The target is a bacterial plasmid stabilization protein.

Target sequence: MNSSENSTYKVQLLAQPRSYLKRVDRATQKRIATAIEAISANPVSGPNIKPLRGFTQKYRYRVGDIRIIYNVKIEERLIIIEVIGPRGDVYKK

Starting antibody Fv, with heavy (H:) and light (L:) chains each numbered sequentially: VH: QVQLVQSGAEVKKPGASVKVSCKAFGYSFIFHAIHWVRQAPGQGLEWVGWILPHSGNTKYAQKFQGRVTMTRDTSISTAYMELSRLRSDDTAVYYCARGGLGPSIFDEGVWGQGTMVTVSS VL: DIQMTQSPSSVSASVGDRVTIACRASQDIYKFLNWYQQRPGKAPQLLIYAASNLQSGVPSRFSGSGSGTDFTLTINSLQPEDFATYYCQQGFSRSATFGGGTKLEIK

Folding the sequences together gives this model.
């Protein structure tokens, strides 16, 4: 089967996600890392993905009680991870 | 503050193996690929491969397939590159460099200081 | 693999000169192109990421441009510390590929 290189997005983490990852335990870090790989491969559709209302290029990815909020820049093939945290916290920001 | 610190210089005979270490500081080790790049004396940069620390998944340049093994120990934030069946043309400085998440490589591009590996008979 | 062709392979220039280095990719790599500076005996250091973004601490005399297949590094008003070798590197594919390098020498 063809490589996923042409369908794969590059990922950049903003400050809050980097800080959050330093605070969580290793098991949670691993779950989030796996989620980020899935997002990079298919950012706009999947069982854990929802578009955010009011935004054309923002989505959330669900990892248990954790949400990853990201922006997809299709023309640049770039994903910016804007917020990671418990579902109650991510939508306040 | 992001820093990669490599093990010291090695002198080896042809046919031997070498294992170079790369310890990461100042970031979440499991989220960024570690690339290995070598530079023979007077030559350009040559990509050897990468490892994804969280999964242990690797990709090697075709030239090194079958001779290189990349591993990591996430408990001490350290990546390793082992090159076997050494030849004199494997003499080079071996660098580790932090890449991006999985296939993302547009992170800050931090390099280790390099490890000189000399292969001579 | 994506081939990266860098030109020229070397250039002689004087302090104060403007120098331009070209890098061409064998296929569309969007803006996923880095520029590195390597001084003799030192590890490479990132200058430019994503084609045009200056890395923190890099002097503003360095600039990068391009997208797709054609990319340029420009050094305005060359300084003595700029005499080094410069490499482009594509970050689009899962195989990091470097250009052959451009050695910038004092005239």
């Amino acid at each position: 089967m063809n490589s996923s290189e042409n369908s794969t997005y590059k990922v950049q983490l903003l400050a809050q996600p980097r800080s959050y990852l330093k605070r969580v335990d290793r098991a949670t870090q691993k779950r989030i890392a796996t989620a980020i790989e899935a997002i990079s491969a298919n950012p706009v559709s999947g069982p854990n993905i929802k578009p955010l209302r009011g935004f054309t290029q923002k989505y959330r990815y669900r990892v248990g009680d954790i949400r990853i909020i990201y922006n997809v820049k299709i023309e640049e093939r770039l994903i910016i991870i804007e917020v990671i945290g418990p579902r109650g916290d991510v939508y306040k920001k | 503050q992001v820093q990669l610190v490599q093990s010291g210089a090695e002198v080896k005979k042809p046919g031997a193996s070498v294992k170079v270490s790369c310890k990461a500081f100042g970031y979440s080790f499991i989220f960024h690929a570690i690339h290995w790049v070598r530079q023979a004396p007077g030559q350009g940069l040559e990509w050897v491969g990468w490892i994804l620390p969280h999964s242990g998944n690797t990709k090697y340049a075709q030239k090194f397939q079958g001779r290189v093994t990349m591993t990591r120990d996430t408990s001490i934030s350290t990546a390793y590159m082992e090159l076997s069946r050494l030849r004199s043309d494997d003499t080079a400085v071996y660098y580790c460099a932090r890449g991006g998440l999985g296939p993302s490589i547009f992170d800050e591009g931090v390099w280790g200081q390099g490890t000189m590996v000399t292969v001579s008979s | 693999d994506i081939q990266m062709t860098q030109s020229p392979s070397s250039v002689s220039a004087s302090v104060g000169d403007r120098v331009t280095i070209a890098c061409r990719a064998s296929q569309d790599i969007y803006k996923f192109l880095n520029w590195y500076q390597q001084r003799p005996g030192k590890a490479p250091q990132l200058l430019i990421y994503a084609a045009s973004n200056l890395q923190s601490g890099v002097p503003s005399r360095f600039s990068g441009s391009g997208s797709g297949t054609d990319f340029t590094l420009t050094i305005n008003s060359l300084q003595p510390e700029d005499f080094a070798t410069y490499y482009c590197q594509q970050g689009f594919s899962r195989s990091a590929t470097f250009g052959g390098g451009t050695k910038l020498e004092i005239k």

None of these binders was made or tested; their structures and binding effects are all predictions.

## Round 1: H:28 and L:93

Does threonine in place of H:Ser28, with aspartate in place of L:Ser93, leave binding unchanged? Yes, predicted binding is about the same, and the starting design remains the incumbent, our best so far. Threonine, like serine, only grazes the target's Gln29, while aspartate brushes the target's Asn6 from a previously idle position. New contacts from H:Asp107 and L:Tyr49 to the target's Lys10 bring no net gain.

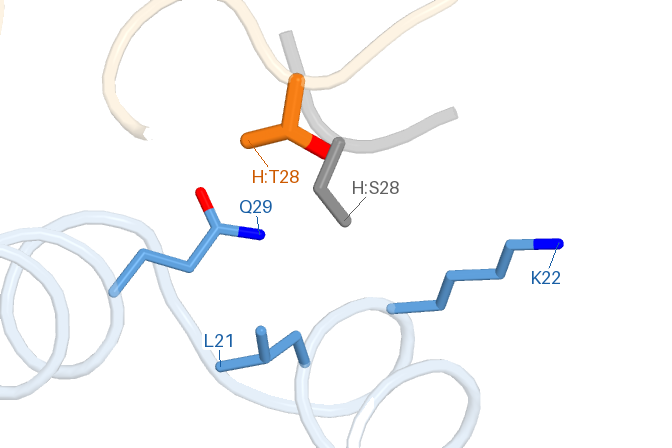
Threonine (orange) in place of H:Ser28 (gray), with the target's Leu21, Lys22 and Gln29 in blue. In every panel, a dashed line is a polar contact in that particular model; the text follows the consensus of the predictions, so the two can differ.

## Round 2: H:31

Is there any benefit from tryptophan in place of H:Phe31? None: it is a large predicted liability, and we drop it. Phenylalanine lies against Leu21, Gln29, Ile32 and Ala33 of the target, whereas the variant cannot be placed reliably. Perhaps the double ring is too bulky for this patch.

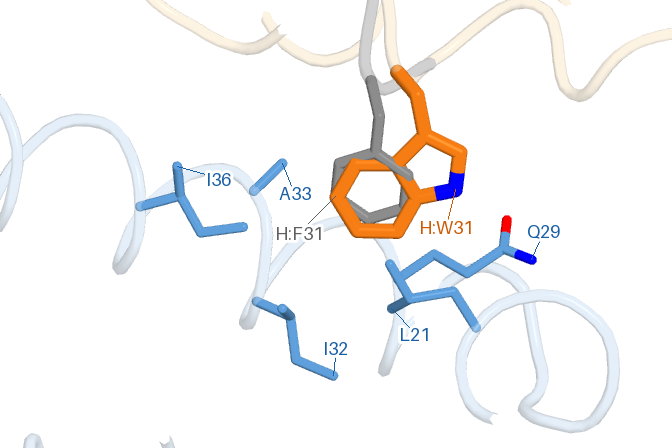
Tryptophan in place of H:Phe31, with the target's Leu21, Gln29, Ile32 and Ala33.

## Round 3: H:31 and H:104

Would leucine in place of H:Phe31, with threonine in place of H:Ser104, hurt the binder's grip? No, the predicted grip improves, and both mutations are carried forward. Leucine keeps the target's Leu21 and Gln29 but lets go of Ile32 and Ala33, while threonine meets its Lys10 as serine did. Elsewhere, H:Ser28 gains a hydrogen bond to the target's Gln29, and L:Ser93 one to Lys10. A smaller side chain at H:31 may let the loop settle, though either mutation could be responsible.

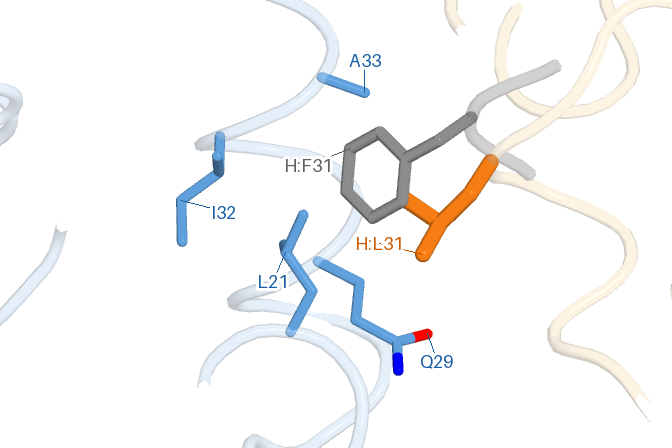
Leucine in place of H:Phe31, with the target's Leu21, Gln29, Ile32 and Ala33.

## Round 4: H:52

Is binding lower or higher with valine in place of H:Leu52? Lower, by prediction, so leucine stays. This CDR-H2 residue only skims the target's Glu37, yet shortening it leaves no dependable pose. So faint a contact does not explain the loss.

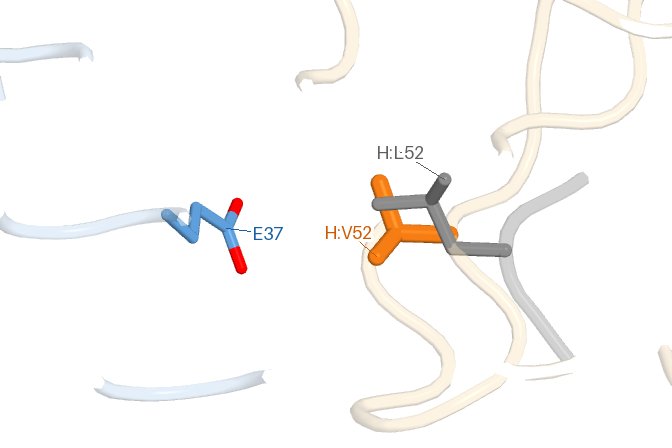
Valine in place of H:Leu52, with the target's Glu37.

## Round 5: H:101 and H:108

Does aspartate in place of H:Leu101, with leucine in place of H:Glu108, leave binding unchanged? No, predicted binding falls sharply, and the incumbent stands. In CDR-H3, H:Leu101 rests on the target's Leu13 and H:Glu108 forms a salt bridge with its Arg18. The variant's placement is uncertain, plausibly because both matches are spoiled: a charge now faces a hydrophobic residue, and a hydrophobic residue faces a charge.

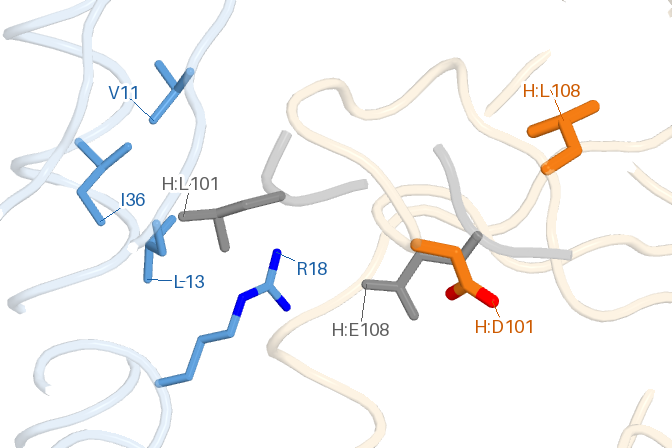
Aspartate in place of H:Leu101 and leucine in place of H:Glu108, laid onto the earlier pose, with the target's Leu13 and Arg18.

## Round 6: H:52 and H:105

Any benefit from isoleucine in place of H:Leu52 and aspartate in place of H:Ile105? None. The pair is predicted to bind far worse and is discarded. H:Leu52 hardly reaches the target's Glu37, but H:Ile105 leans on its Lys10 and Val11. No trustworthy pose emerges for the variant. Burying a carboxylate beside valine could be costly, although round 4 shows that H:52 is sensitive too.

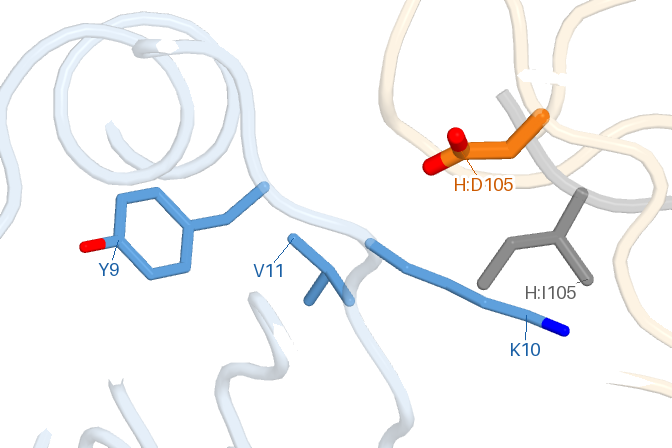
Aspartate in place of H:Ile105, with the target's Tyr9, Lys10 and Val11.

## Round 7: H:102 and H:103

Would proline in place of H:Gly102, with tryptophan in place of H:Pro103, loosen the grip? No, it is predicted to tighten it, giving us a new incumbent. Neither old residue made a steady contact. Now proline makes a backbone hydrogen bond to the target's Lys10, and tryptophan pairs backbone to backbone with its Val11 while covering Glu37 and Ser40. H:Leu101 slips off the target's Leu13. The loop now links a target strand and helix, and the added surface and altered backbone stiffness may both contribute.

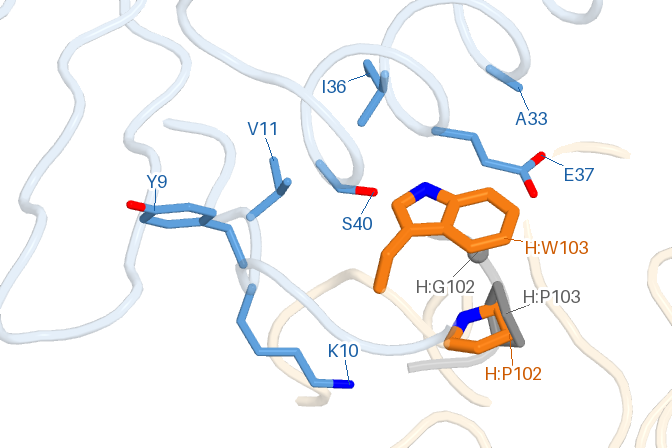
Proline in place of H:Gly102 and tryptophan in place of H:Pro103, the old binder laid onto the new pose, with the target's Lys10, Val11, Glu37 and Ser40.

## Round 8: H:30 and L:94

Is binding lower or higher with aspartate in place of H:Ile30 and threonine in place of L:Arg94? Much lower in the prediction, so neither is kept. Isoleucine lay along the target's Arg26, Gln29 and Lys30, and arginine formed a salt bridge with its Glu37; the variant has no convincing pose. Aspartate might seem suited to such basic neighbours, but losing the packing, the bridge or both apparently outweighs any attraction.

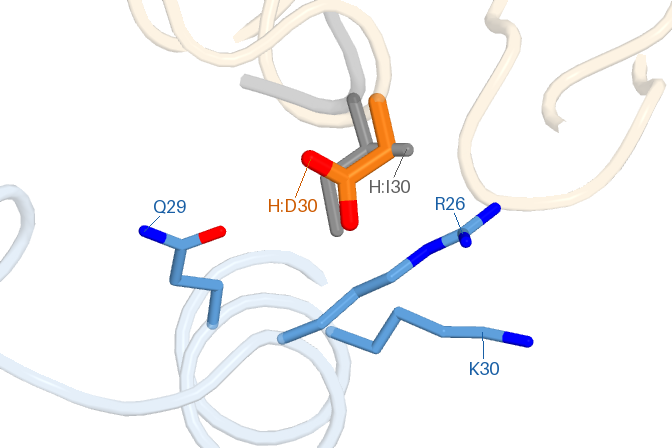
Aspartate in place of H:Ile30, laid onto the earlier pose, with the target's Arg26, Gln29 and Lys30.

## Round 9: H:54

Does tryptophan in place of H:His54 leave binding unchanged? No, computed binding goes up, and this variant becomes the incumbent. Histidine touched the target's Ala33 and made a backbone hydrogen bond to its Lys30. Tryptophan spreads over Lys30, Ala33 and Thr34 of that helix and hydrogen bonds to Glu37, although L:Ser93 loses its bond to the target's Lys10. A broad ring carrying a hydrogen bond donor seems to suit this surface.

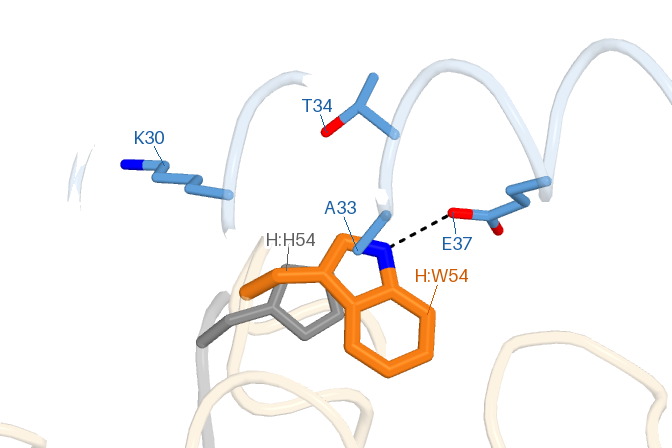
Tryptophan in place of H:His54, with the target's Lys30, Ala33, Thr34 and Glu37.

## Round 10: H:28

Do we gain anything from glycine in place of H:Ser28? No, it is a predicted liability, and serine stays. Serine hydrogen bonds to the target's Gln29, whereas glycine makes no lasting contact. The missing bond, and perhaps a floppier CDR-H1, would account for the loss.

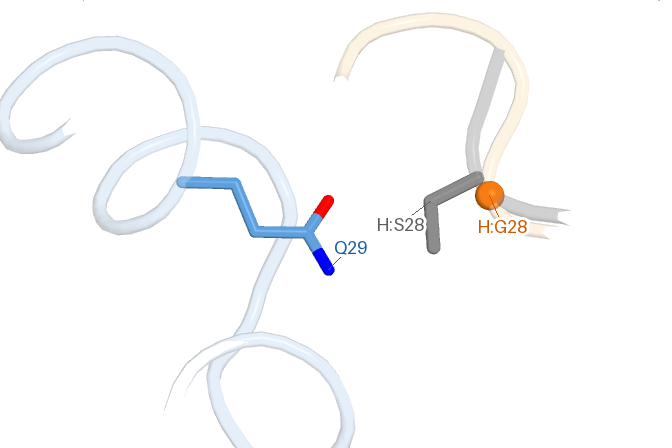
Glycine in place of H:Ser28, with the target's Gln29.

## Round 11: H:101

Would isoleucine in place of H:Leu101 hurt the grip? No, binding is expected to hold steady, and the incumbent stays. Leucine is back against the target's Leu13 in the incumbent, and isoleucine sits there too, so either hydrophobic shape appears to serve. An added contact between H:Phe106 and the target's Gln12 makes no evident difference.

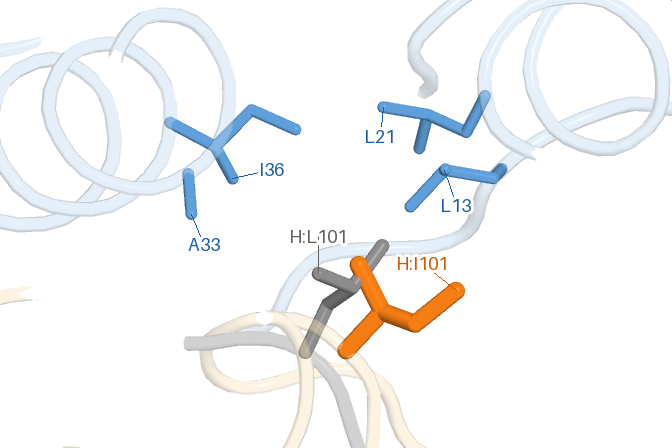
Isoleucine in place of H:Leu101, with the target's Leu13, Leu21, Ala33 and Ile36.

## Round 12: H:54 and H:102

Is binding lower or higher with histidine in place of H:Trp54 and tryptophan in place of H:Pro102? Lower, as modelled, and both are dropped. Histidine keeps the hydrogen bond to the target's Glu37 but gives up the packing on Lys30, Ala33 and Thr34. Proline by now nestles against the target's Ala33, Ile36 and Glu37, while its replacement reaches only Ala33. Both positions cover less of the helix, which probably explains the decline.

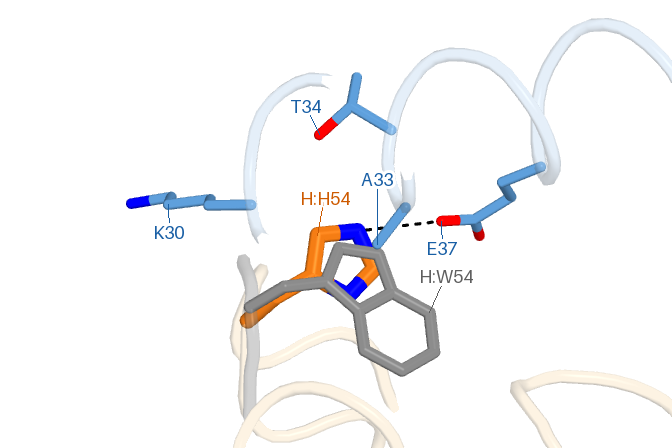
Histidine in place of H:Trp54, with the target's Lys30, Ala33, Thr34 and Glu37.

## Round 13: H:30 and L:32

Does leucine in place of H:Ile30, with tyrosine in place of L:Phe32, leave binding unchanged? Yes, the prediction is essentially level, so we keep the incumbent. Leucine holds the target's Arg26 but loses Gln29 and Lys30. Tyrosine retains the target's Lys10 and trades Arg77 for Glu76, hydrogen bonding to its backbone, while L:Lys31 gains a salt bridge to that glutamate. Gains and losses may cancel.

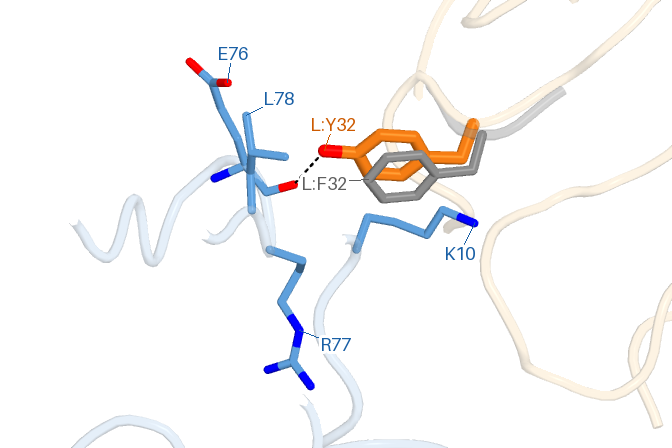
Tyrosine in place of L:Phe32, with the target's Lys10, Glu76 and Arg77.

## Round 14: H:28 and L:92

Any benefit from aspartate in place of H:Ser28 and leucine in place of L:Phe92? None; predicted binding is far weaker, and the pair is set aside. Aspartate merely brushes the target's Lys22 and Gln29, without serine's hydrogen bond. Phenylalanine lay against the target's Arg77 and made a backbone hydrogen bond to its Lys10, but leucine scarcely reaches either. Two anchors loosen together, so we cannot divide the blame.

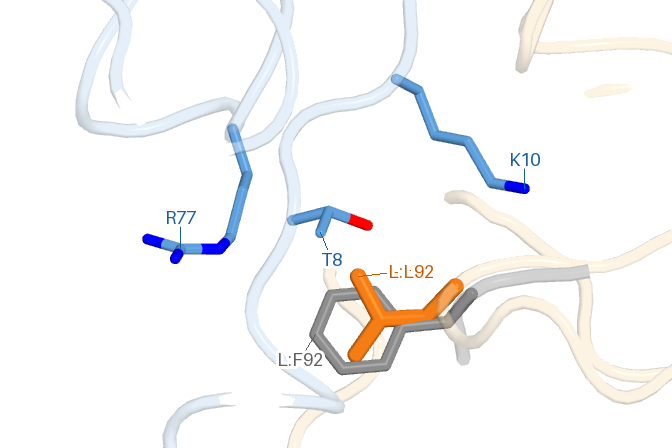
Leucine in place of L:Phe92, with the target's Thr8, Lys10 and Arg77.

## Round 15: H:104

Would tryptophan in place of H:Thr104 hurt the grip? Yes, it is predicted to weaken binding, and threonine remains. Threonine touches the target's Val11; tryptophan touches both Val11 and Lys10, and H:Pro102 now reaches Val11 as well. These extra contacts do not explain the loss, though the bulk might strain the loop.

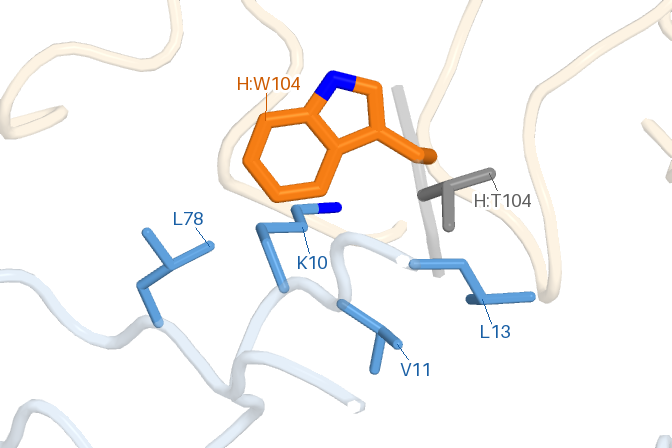
Tryptophan in place of H:Thr104, with the target's Lys10, Val11, Leu13 and Leu78.

## Round 16: H:28 and L:92

Is binding lower or higher with asparagine in place of H:Ser28 and proline in place of L:Phe92? Far lower, by prediction, and the incumbent stands. Asparagine preserves the hydrogen bond to the target's Gln29, although H:Leu31 loses its contact there. Proline abandons the target's Lys10 and Arg77 and only grazes Thr8, and a new salt bridge from L:Asp28 to Arg77 fails to compensate. The contacts point toward proline, but it is never tried alone.

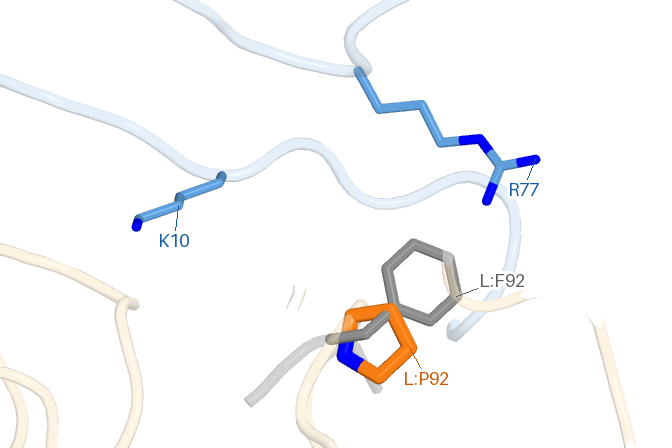
Proline in place of L:Phe92, with the target's Lys10 and Arg77.

## Round 17: H:54

Does glutamine in place of H:Trp54 leave binding unchanged? No, modelled binding drops steeply, so tryptophan stays. Glutamine keeps only the target's Lys30, losing Ala33, Thr34 and the hydrogen bond to Glu37. Nearby, the target's Ile36 passes from H:Pro102 to H:Trp103. Glutamine can donate hydrogen bonds too, so the rigid, broad ring is probably what it lacks.

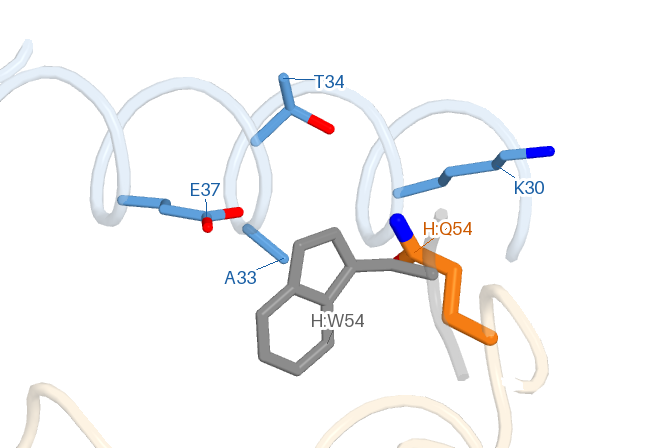
Glutamine in place of H:Trp54, with the target's Lys30, Ala33, Thr34 and Glu37.

## Round 18: H:31 and L:30

Is there any benefit from phenylalanine in place of H:Leu31 and tryptophan in place of L:Tyr30? None. Together they are a large predicted liability, and neither is kept. Phenylalanine meets the target's Leu21 and Gln29 just as leucine does. Tryptophan keeps tyrosine's contact with the target's Arg77, adding Glu76 and a hydrogen bond to the backbone of Glu75. H:Thr74 loses a backbone hydrogen bond to the target's Arg26, but the contacts hardly explain so large a fall.

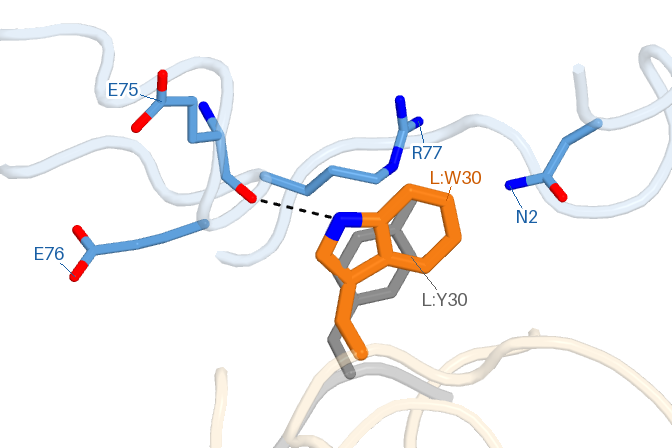
Tryptophan in place of L:Tyr30, with the target's Glu75, Glu76 and Arg77.

## What this target wants

The best design is the incumbent from round 9, carrying H:Leu31, H:Trp54, H:Pro102, H:Trp103 and H:Thr104. It is predicted to bind far better than the start, with moderate confidence in the modelled interface.

Final sequence: VH: QVQLVQSGAEVKKPGASVKVSCKAFGYSFILHAIHWVRQAPGQGLEWVGWILPWSGNTKYAQKFQGRVTMTRDTSISTAYMELSRLRSDDTAVYYCARGGLPWTIFDEGVWGQGTMVTVSS VL: DIQMTQSPSSVSASVGDRVTIACRASQDIYKFLNWYQQRPGKAPQLLIYAASNLQSGVPSRFSGSGSGTDFTLTINSLQPEDFATYYCQQGFSRSATFGGGTKLEIK

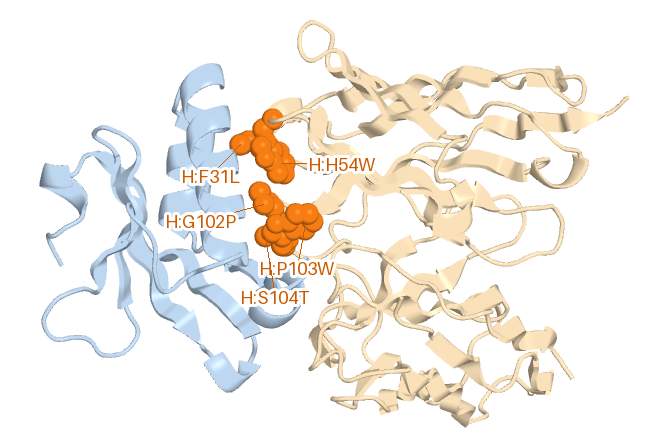
The final complex, with the target pale blue, the binder pale orange and side chains that differ from the start as orange spheres.

The predictions favor broad coverage of the target's helix from Arg26 to Ser40. The clearest preferences are tryptophan at H:54 and a hydrogen bonding serine at H:28. Paired mutations also support aliphatic side chains at H:30 and H:31, and proline followed by tryptophan at H:102 and H:103.

Along the target's strand, they favor leucine or isoleucine at H:101 against Leu13 and a compact threonine at H:104 against Val11. In the light chain, aromatic rings at L:30, L:32 and L:92 gather around the target's Arg77, while backbone hydrogen bonds hold its Lys10.

They disfavor tryptophan at H:31 or H:104, valine at H:52 and glutamine at H:54. With less certainty, since these come in pairs, they also warn against aspartate at the hydrophobic positions H:30, H:101 and H:105, and against removing the ring at L:92. More contacts alone do not promise stronger predicted binding.